# Substitutions in a nanobody against blue-light-activated histidine kinase 1

The target was blue-light-activated histidine kinase 1 from Pseudomonadota, in a sequence that may cover only one domain. Its site combined the N-terminal segment with a neighboring surface of hydrophobic and charged residues.

Target sequence: MVTSLTDDQLRSLLETEEQDMSVVFSDPNVPDNPMIFVSDEFERQTGYTSAEAVGRNCRFLQGPETNPFAIEAIRQGLKAQTRFTIDVLNYRKDGMPFMNRLRIRPIIDGDGRLIFFAGAQNPV

The binder was a 113-residue nanobody (VHH) that started as: DVQLQASGGGSVQAGGSLRLSCVASQNIFDFYAVGWYRQVPGSQRERVALIIGELILYAGSVEGRFTISRDNAKNSIYLQMNNLKPEDSAVYYCRAAGFGDYWGQGTQVTVSS

In silico complex, binder last:
């Protein structure tokens, strides 16, 4: 079955505290868990447009000094399908690094199925 | 390297229809994201329709009027555009993303009042 969604339908999945934050949604049911939505604040904070980001895994924000233990912790948190927070070094499009306090949560449908992950990003 | 060739653009009056086609030089089922973007001068490219796995994303402004499809056997992606409006005028680019991220050259769509 093919599901069609608009950006407004995706925005309805944002929690109240996420409305003005840098947020991405990714789809773990697609190979490599690509981003399917990024907020306006994501574009401002990272320098990447939605066109550049949607369809790609958000690891492209990582770089040479990103801590491999943080990367592994993200992988394990995604596998566990729990809410978690971790600091991960990301890089803007212009190459400037920033420490990203990343909060990840699963988005579950009414049947209990994992449909997306949401990642809220706060530079620290 | 993957090449994408977009075609089917042109001029139509408001209310008209066009069908865009994009042919890839390699199998498009190897890409987990394929679709169409558009750009007007002075603006960034915006997503029009994108197939990601079993999910289709449409821009809200085209929902119900545009339909994306793919034909893996023909290595082709299509965009059926109905009930066209002047604000749909743009250069339309096809995209395929997987290991790499590839864009077509674009095809101009012009909708007159």
């Amino acid at each position: 079955m093919v599901t069609s969604l608009t950006d407004d339908q995706l925005r309805s999945l944002l929690e109240t505290e996420e409305q003005d934050m840098s947020v991405v949604f990714s789809d773990p049911n697609v190979p490599d868990n690509p981003m399917i939505f990024v907020s306006d604040e994501f574009e401002r904070q990272t320098g990447y447009t939605s066109a550049e980001a949607v369809g790609r895994n958000c690891r492209f924000l990582q770089g040479p000094e990103t801590n491999p233990f943080a990367i592994e912790a993200i992988r394990q948190g995604l596998k566990a399908q729990t809410r978690f927070t971790i600091d991960v070094l990301n890089y803007r499009k212009d190459g400037m690094p920033f420490m990203n306090r990343l909060r990840i949560r699963p988005i579950i449908d009414g049947d209990g199925r994992l449909i997306f992950f949401a990642g809220a990003q706060n530079p620290v | 390297d993957v090449q994408l060739q977009a075609s089917g653009g042109g001029s139509v009056q408001a209310g008209g229809s066009l069908r865009l086609s994009c042919v890839a030089s390699q199998n498009i089922f190897d890409f987990y994201a394929v679709g169409w973007y558009r750009q007007v001068p002075g603006s960034q490219r915006e997503r029009v329709a994108l197939i990601i796995g079993e999910l289709i994303l449409y821009a809200g402004s085209v929902e119900g009027r545009f339909t994306i499809s793919r034909d893996n056997a023909k290595n082709s992606i299509y965009l059926q555009m109905n009930n066209l409006k002047p604000e749909d005028s743009a250069v339309y680019y096809c995209r395929a993303a997987g290991f790499g991220d590839y864009w077509g050259q674009g095809t101009q769509v012009t909708v007159s009042s």

All structures and effects here came from a computational model, so they are plausible predictions that have not been checked by measurement. Numbering runs sequentially along each chain and follows no antibody scheme.

In the starting design, binder E54, I56 and Y58, in the second complementarity-determining region (CDR2), formed backbone hydrogen bonds along the target stretch from T3 to L5, much as neighboring beta strands do. Binder I52, L55 and L57 gathered around target I36, while binder Y32 in CDR1 covered the target loop around V30. Binder R47 made a salt bridge with target D7, and binder R95 in CDR3 reached target V54. Each candidate carried substitutions in the current lead, the best binder up to that point.

1. R95W/F99P ranked far worse than the starting design. Binder R95 had donated a hydrogen bond to the backbone of target V54, whereas F99, also in CDR3, had no steady partner. The candidate could not be placed reliably on the target, and the effects of its two substitutions could not be separated.

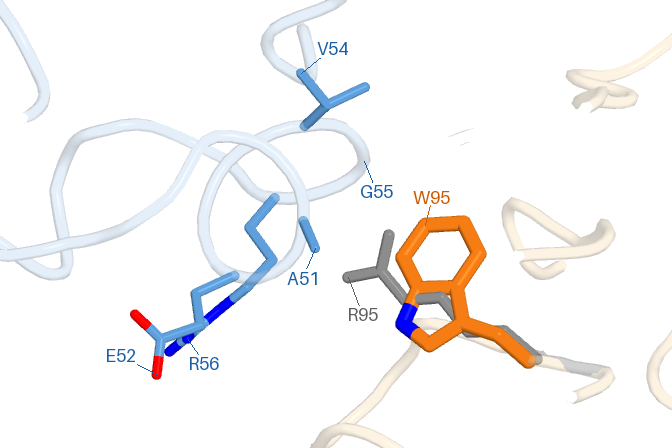
R95W overlaid on the earlier pose near target A51, V54 and R56, with the old side chain gray, the new one orange and target residues blue. These views use one predicted model apiece and draw its polar contacts as dashes; some don't hold up in repeat predictions, and the text doesn't count them.

2. R95W alone was computed to be strongly unfavorable, and again no dependable binding arrangement emerged. Arginine offers hydrogen-bond donors at the end of a long, flexible arm, which suits a backbone carbonyl such as that of target V54. A rigid, bulky tryptophan probably could not reproduce that geometry.

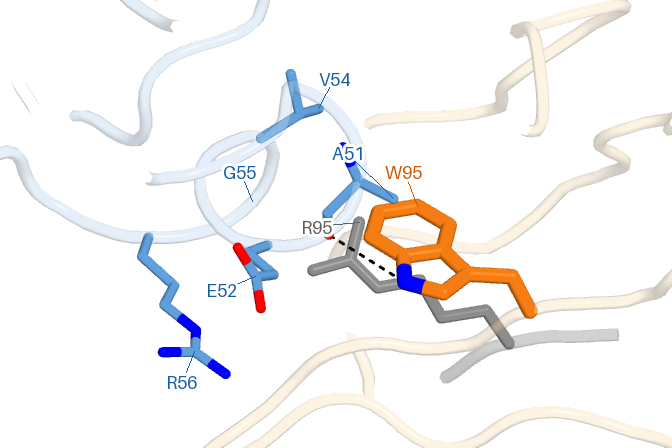
R95W beside target A51, E52 and V54.

3. G53N was expected to hurt. This CDR2 glycine had only grazed target V30, and the candidate's position was uncertain, so contacts did not explain the result. Glycine allows backbone angles that most residues resist, and the binder loop may have needed that freedom.

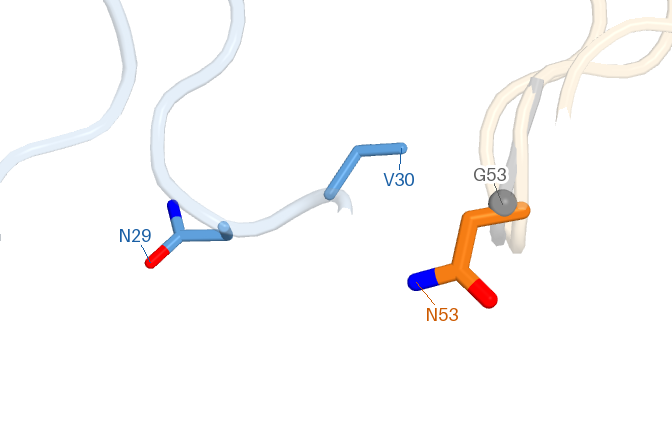
G53N next to target N29 and V30.

4. With I52H, the design ranked much worse. Binder I52 in CDR2 had rested against target V30 and I36, while the histidine version found no convincing fit. A polar ring was probably a poor partner for these aliphatic side chains, which offer nothing to repay its loss of water.

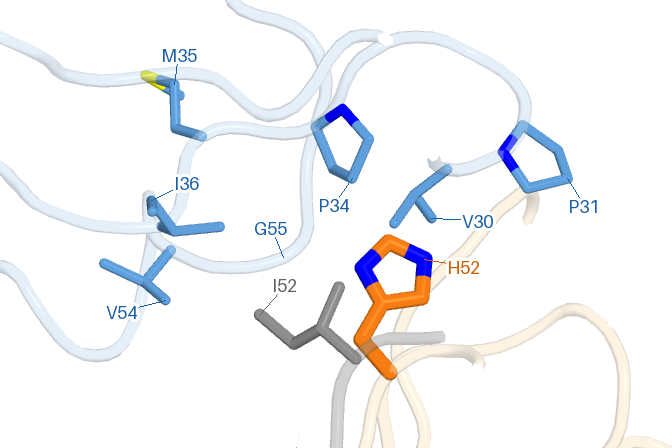
I52H overlaid on the earlier pose among target V30, P34 and I36.

5. Y58L was computed to be favorable, and this candidate became the current lead. Binder L58 kept the backbone hydrogen bond with target L5 but gave up the tyrosine's packing against target S4. Losing a contact can accompany an improvement: the ring may have fitted awkwardly beside the paired backbones.

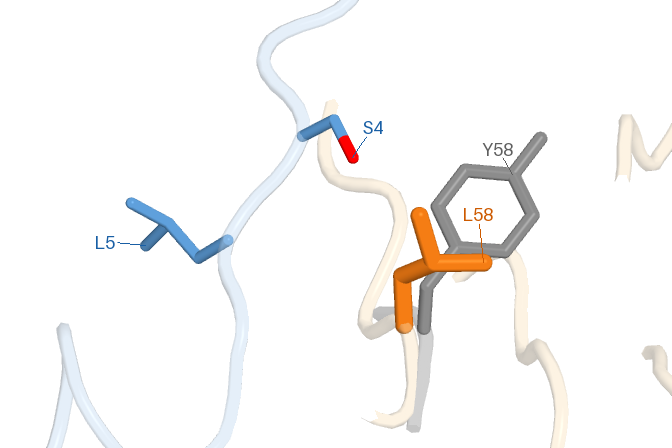
Y58L alongside target S4 and L5.

6. L50P/L57F was expected to hurt badly. In CDR2, binder L50 had brushed target V54 and binder L57 had leaned on target I36, but the new complex was too uncertain to interpret. Proline might have distorted the binder's strand, or phenylalanine might have crowded the interface. Neither was tried alone.

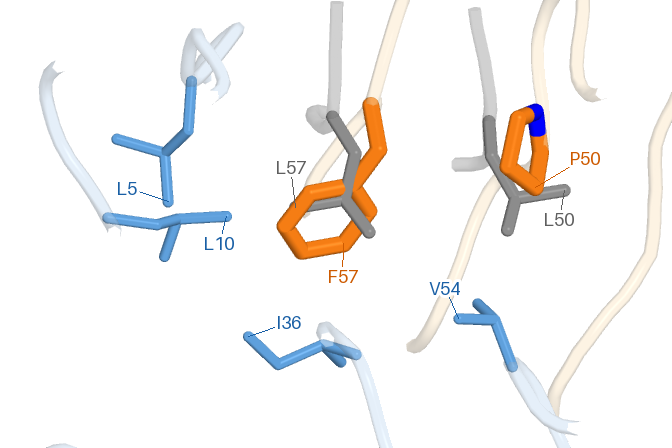
L50P/L57F with target L5, L10, I36 and V54.

7. Y32Q ranked better and was carried forward with Y58L. Binder Y32 had spread across target V30, P31, D32 and P34, whereas glutamine retained only V30 and P34. Binder E63 also lost contact with target T6. A slimmer, flexible polar side chain may have suited this partly charged loop, though the contacts alone did not account for the gain.

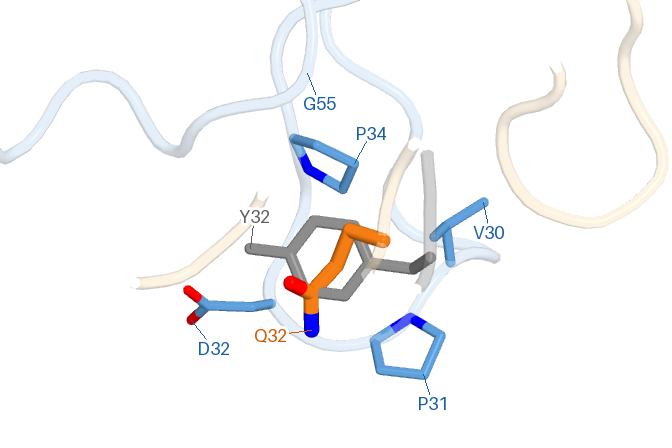
Y32Q against target V30, P31, D32 and P34.

8. L55Y/L58G was expected to help, and both substitutions joined Y32Q in the current lead. Binder Y55 kept the leucine's contacts with target T3, L5 and F116 but left I36, while binder G58 preserved the backbone bond to target L5. Nearby, binder I52 traded target V30 for P34, binder L57 gained target L5, and binder I56 lost target S4. An aromatic partner for F116 or less bulk at position 58 may have let CDR2 settle better, but neither substitution could be credited separately.

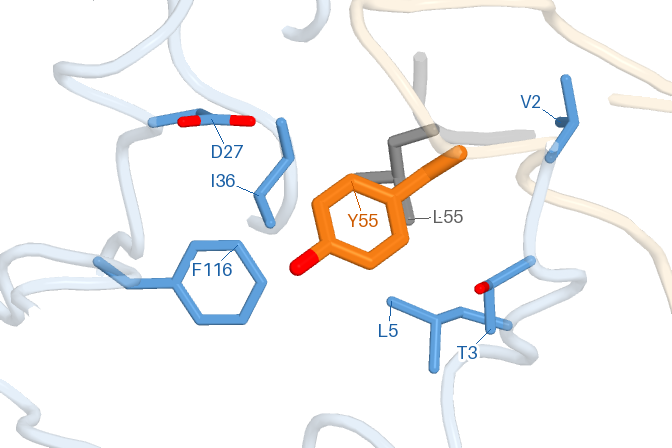
L55Y among target T3, L5, I36 and F116.

9. G58Y/R95W ranked far worse than the current lead. Binder R95 had by now been hydrogen-bonding to the backbone of target A51 as well as V54, and binder G58 to that of target L5. The candidate had no trustworthy placement. The earlier R95W result made tryptophan a likely cause, without clearing the tyrosine.

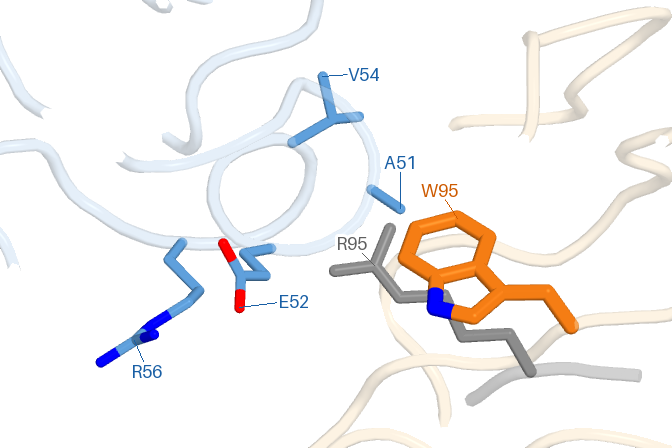
R95W near target A51, E52, V54 and R56.

10. G58Y by itself was computed to be highly unfavorable. The backbone bond to target L5 survived, the ring again met target S4, and binder E63 returned to target T6. Meanwhile, binder D101 in CDR3 lost its contact with target R56. Together with Y58L, this suggested that a large ring at position 58 shifted the binder into a poorer overall fit.

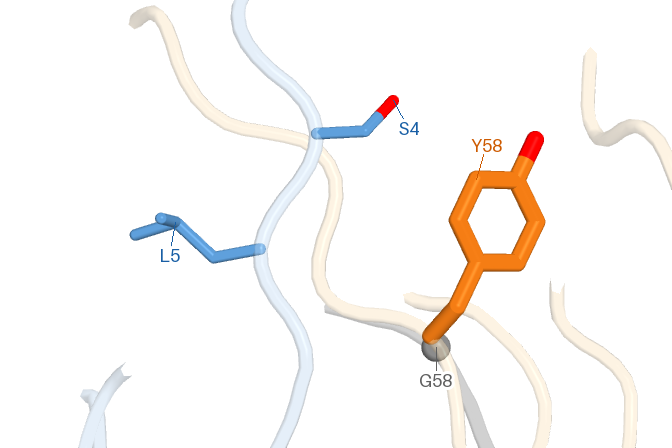
G58Y beside target S4 and L5.

11. R95W, made alone in the current lead, was expected to hurt severely. The arginine had bonded to the backbone of target A51 and V54, and without it the model settled on no clear complex. The improvements in CDR1 and CDR2 had evidently not made tryptophan tolerable here.

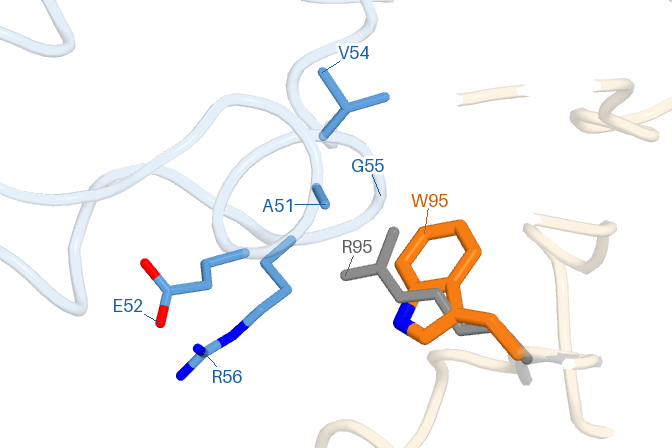
R95W overlaid on the earlier pose by target A51, V54 and G55.

12. G58Y/G98E ranked much worse. Binder Y58 kept its bond to target L5 and packed against S4, binder E63 regained target T6, and binder Q32 lost target V30. Position 98 in CDR3 only skimmed target G55 and R56 with either residue. G58Y had already caused a large setback alone, so the glutamate's share was unclear.

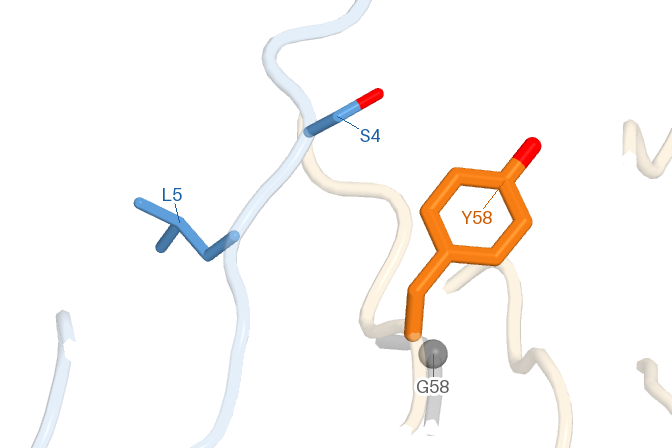
G58Y with target S4 and L5.

13. On its own, G98E was computed to be unfavorable. A glutamate near target R56 might seem suited to a salt bridge, but none appeared, and contact with target G55 and R56 stayed marginal. The unchanged contacts left the result unexplained, although lost loop flexibility or an unpaired charge could have contributed.

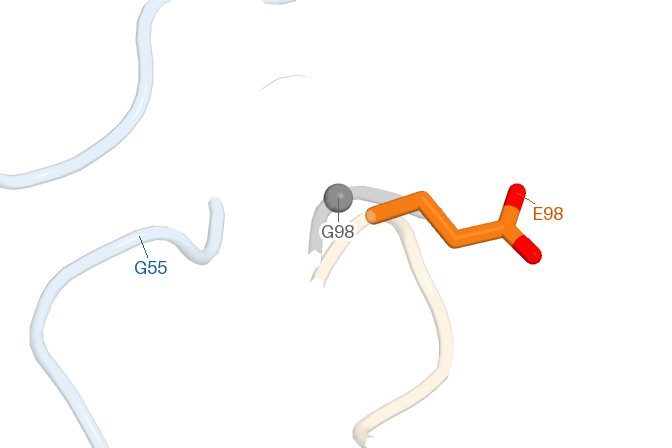
G98E near target G55.

14. F99I left the ranking about the same and was not kept. Binder F99 lay against target D32 in the current lead, while isoleucine hardly reached it. A nonpolar side chain gains little from an aspartate, so this contact was probably of small value.

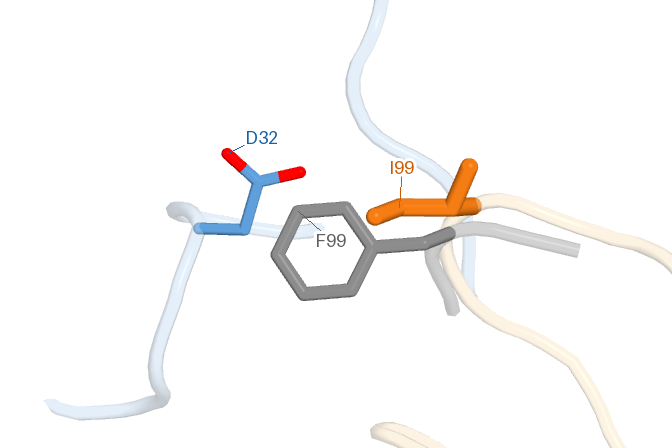
F99I next to target D32.

15. Y55L/R95W was expected to hurt greatly. Binder Y55 had contacted target T3, L5 and F116, and binder R95 had held the backbone of target A51 and V54, but no reliable arrangement was found for their replacements. Since R95W alone had done similar damage, the candidate said little about leucine versus tyrosine at position 55.

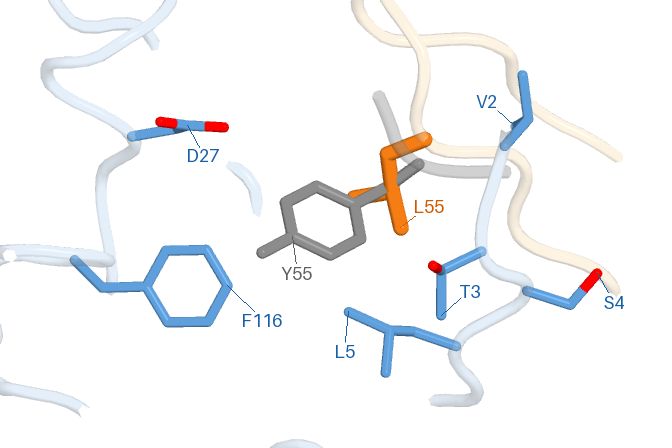
Y55L overlaid on the earlier pose among target T3, L5 and F116.

16. L57V/F99R was computed to be very unfavorable. Binder L57 had nestled against target L5 and I36, whereas the shorter valine made only glancing contact with target L5, D7 and L10. Binder R99 lost the contact with target D32 despite its opposite charge. Because position 99 had tolerated isoleucine, lost hydrophobic packing at position 57 was a plausible cause, though the arginine could also have hurt.

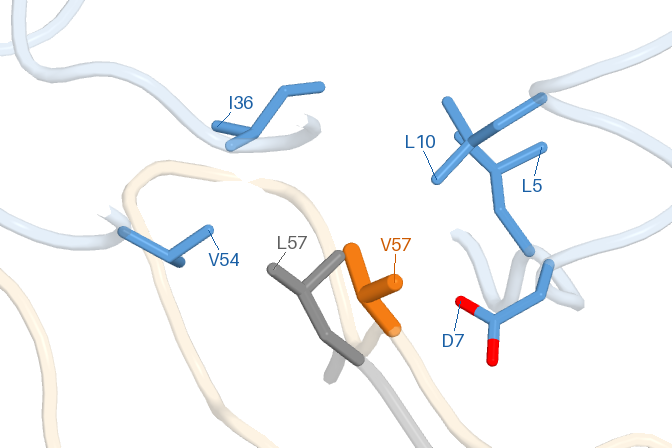
L57V among target L5, D7, L10 and I36.

17. I52L ranked about level with the current lead, which stayed in place. Binder L52 touched target V30 instead of P34 and I36, and binder Y55 picked up target I36. Set beside I52H, this suggested that aliphatic character mattered more here than exact branching.

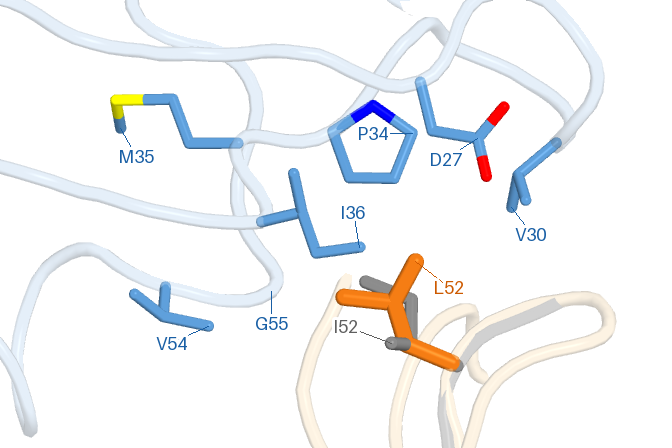
I52L with target V30, P34 and I36.

The best design overall was candidate 8, which differed from the start by Y32Q/L55Y/Y58G. It ranked far better than the starting design, and its interface was predicted with confidence.

Final sequence: DVQLQASGGGSVQAGGSLRLSCVASQNIFDFQAVGWYRQVPGSQRERVALIIGEYILGAGSVEGRFTISRDNAKNSIYLQMNNLKPEDSAVYYCRAAGFGDYWGQGTQVTVSS

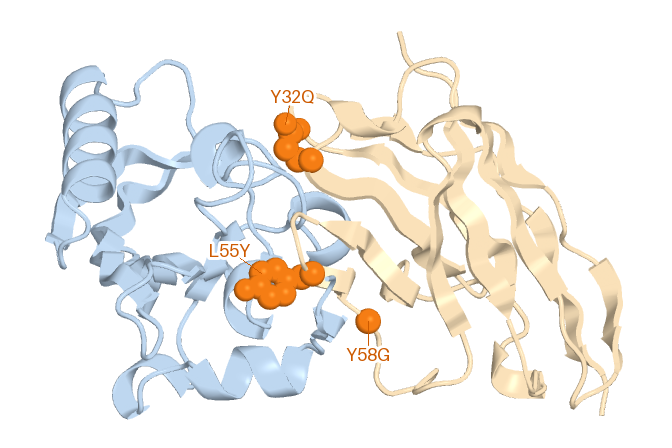
The final complex, with the target pale blue, the binder pale orange and the side chains that differ from the start shown as orange spheres.

For this target, the predictions favored a CDR2 that paired with the N-terminal strand, with binder E54, I56 and G58 bonding to the backbone at target T3 and L5. Hydrophobic packing flanked that pairing: binder I52 met target P34 and I36, binder L57 met target L5 and I36, and binder Y55 met target T3, L5 and F116. Position 52 accepted isoleucine or leucine, and position 58 did better with something smaller than tyrosine. Y55 and G58 were favored as a pair over leucines at both positions.

Beyond CDR2, the predictions preferred glutamine to tyrosine at binder position 32, beside target V30, and strongly preferred arginine to tryptophan at position 95, facing the backbone of target A51 and V54. Binder R47 paired with target D7, binder Y37 and W103 covered target A51, and binder D101 touched target R56, although none of these was varied. The substitutions to avoid were tryptophan at binder position 95, tyrosine at 58 and histidine at 52, and less severely asparagine at 53 and glutamate at 98. Leucine remained the safest choice at 57, though its replacements were tried only alongside other substitutions.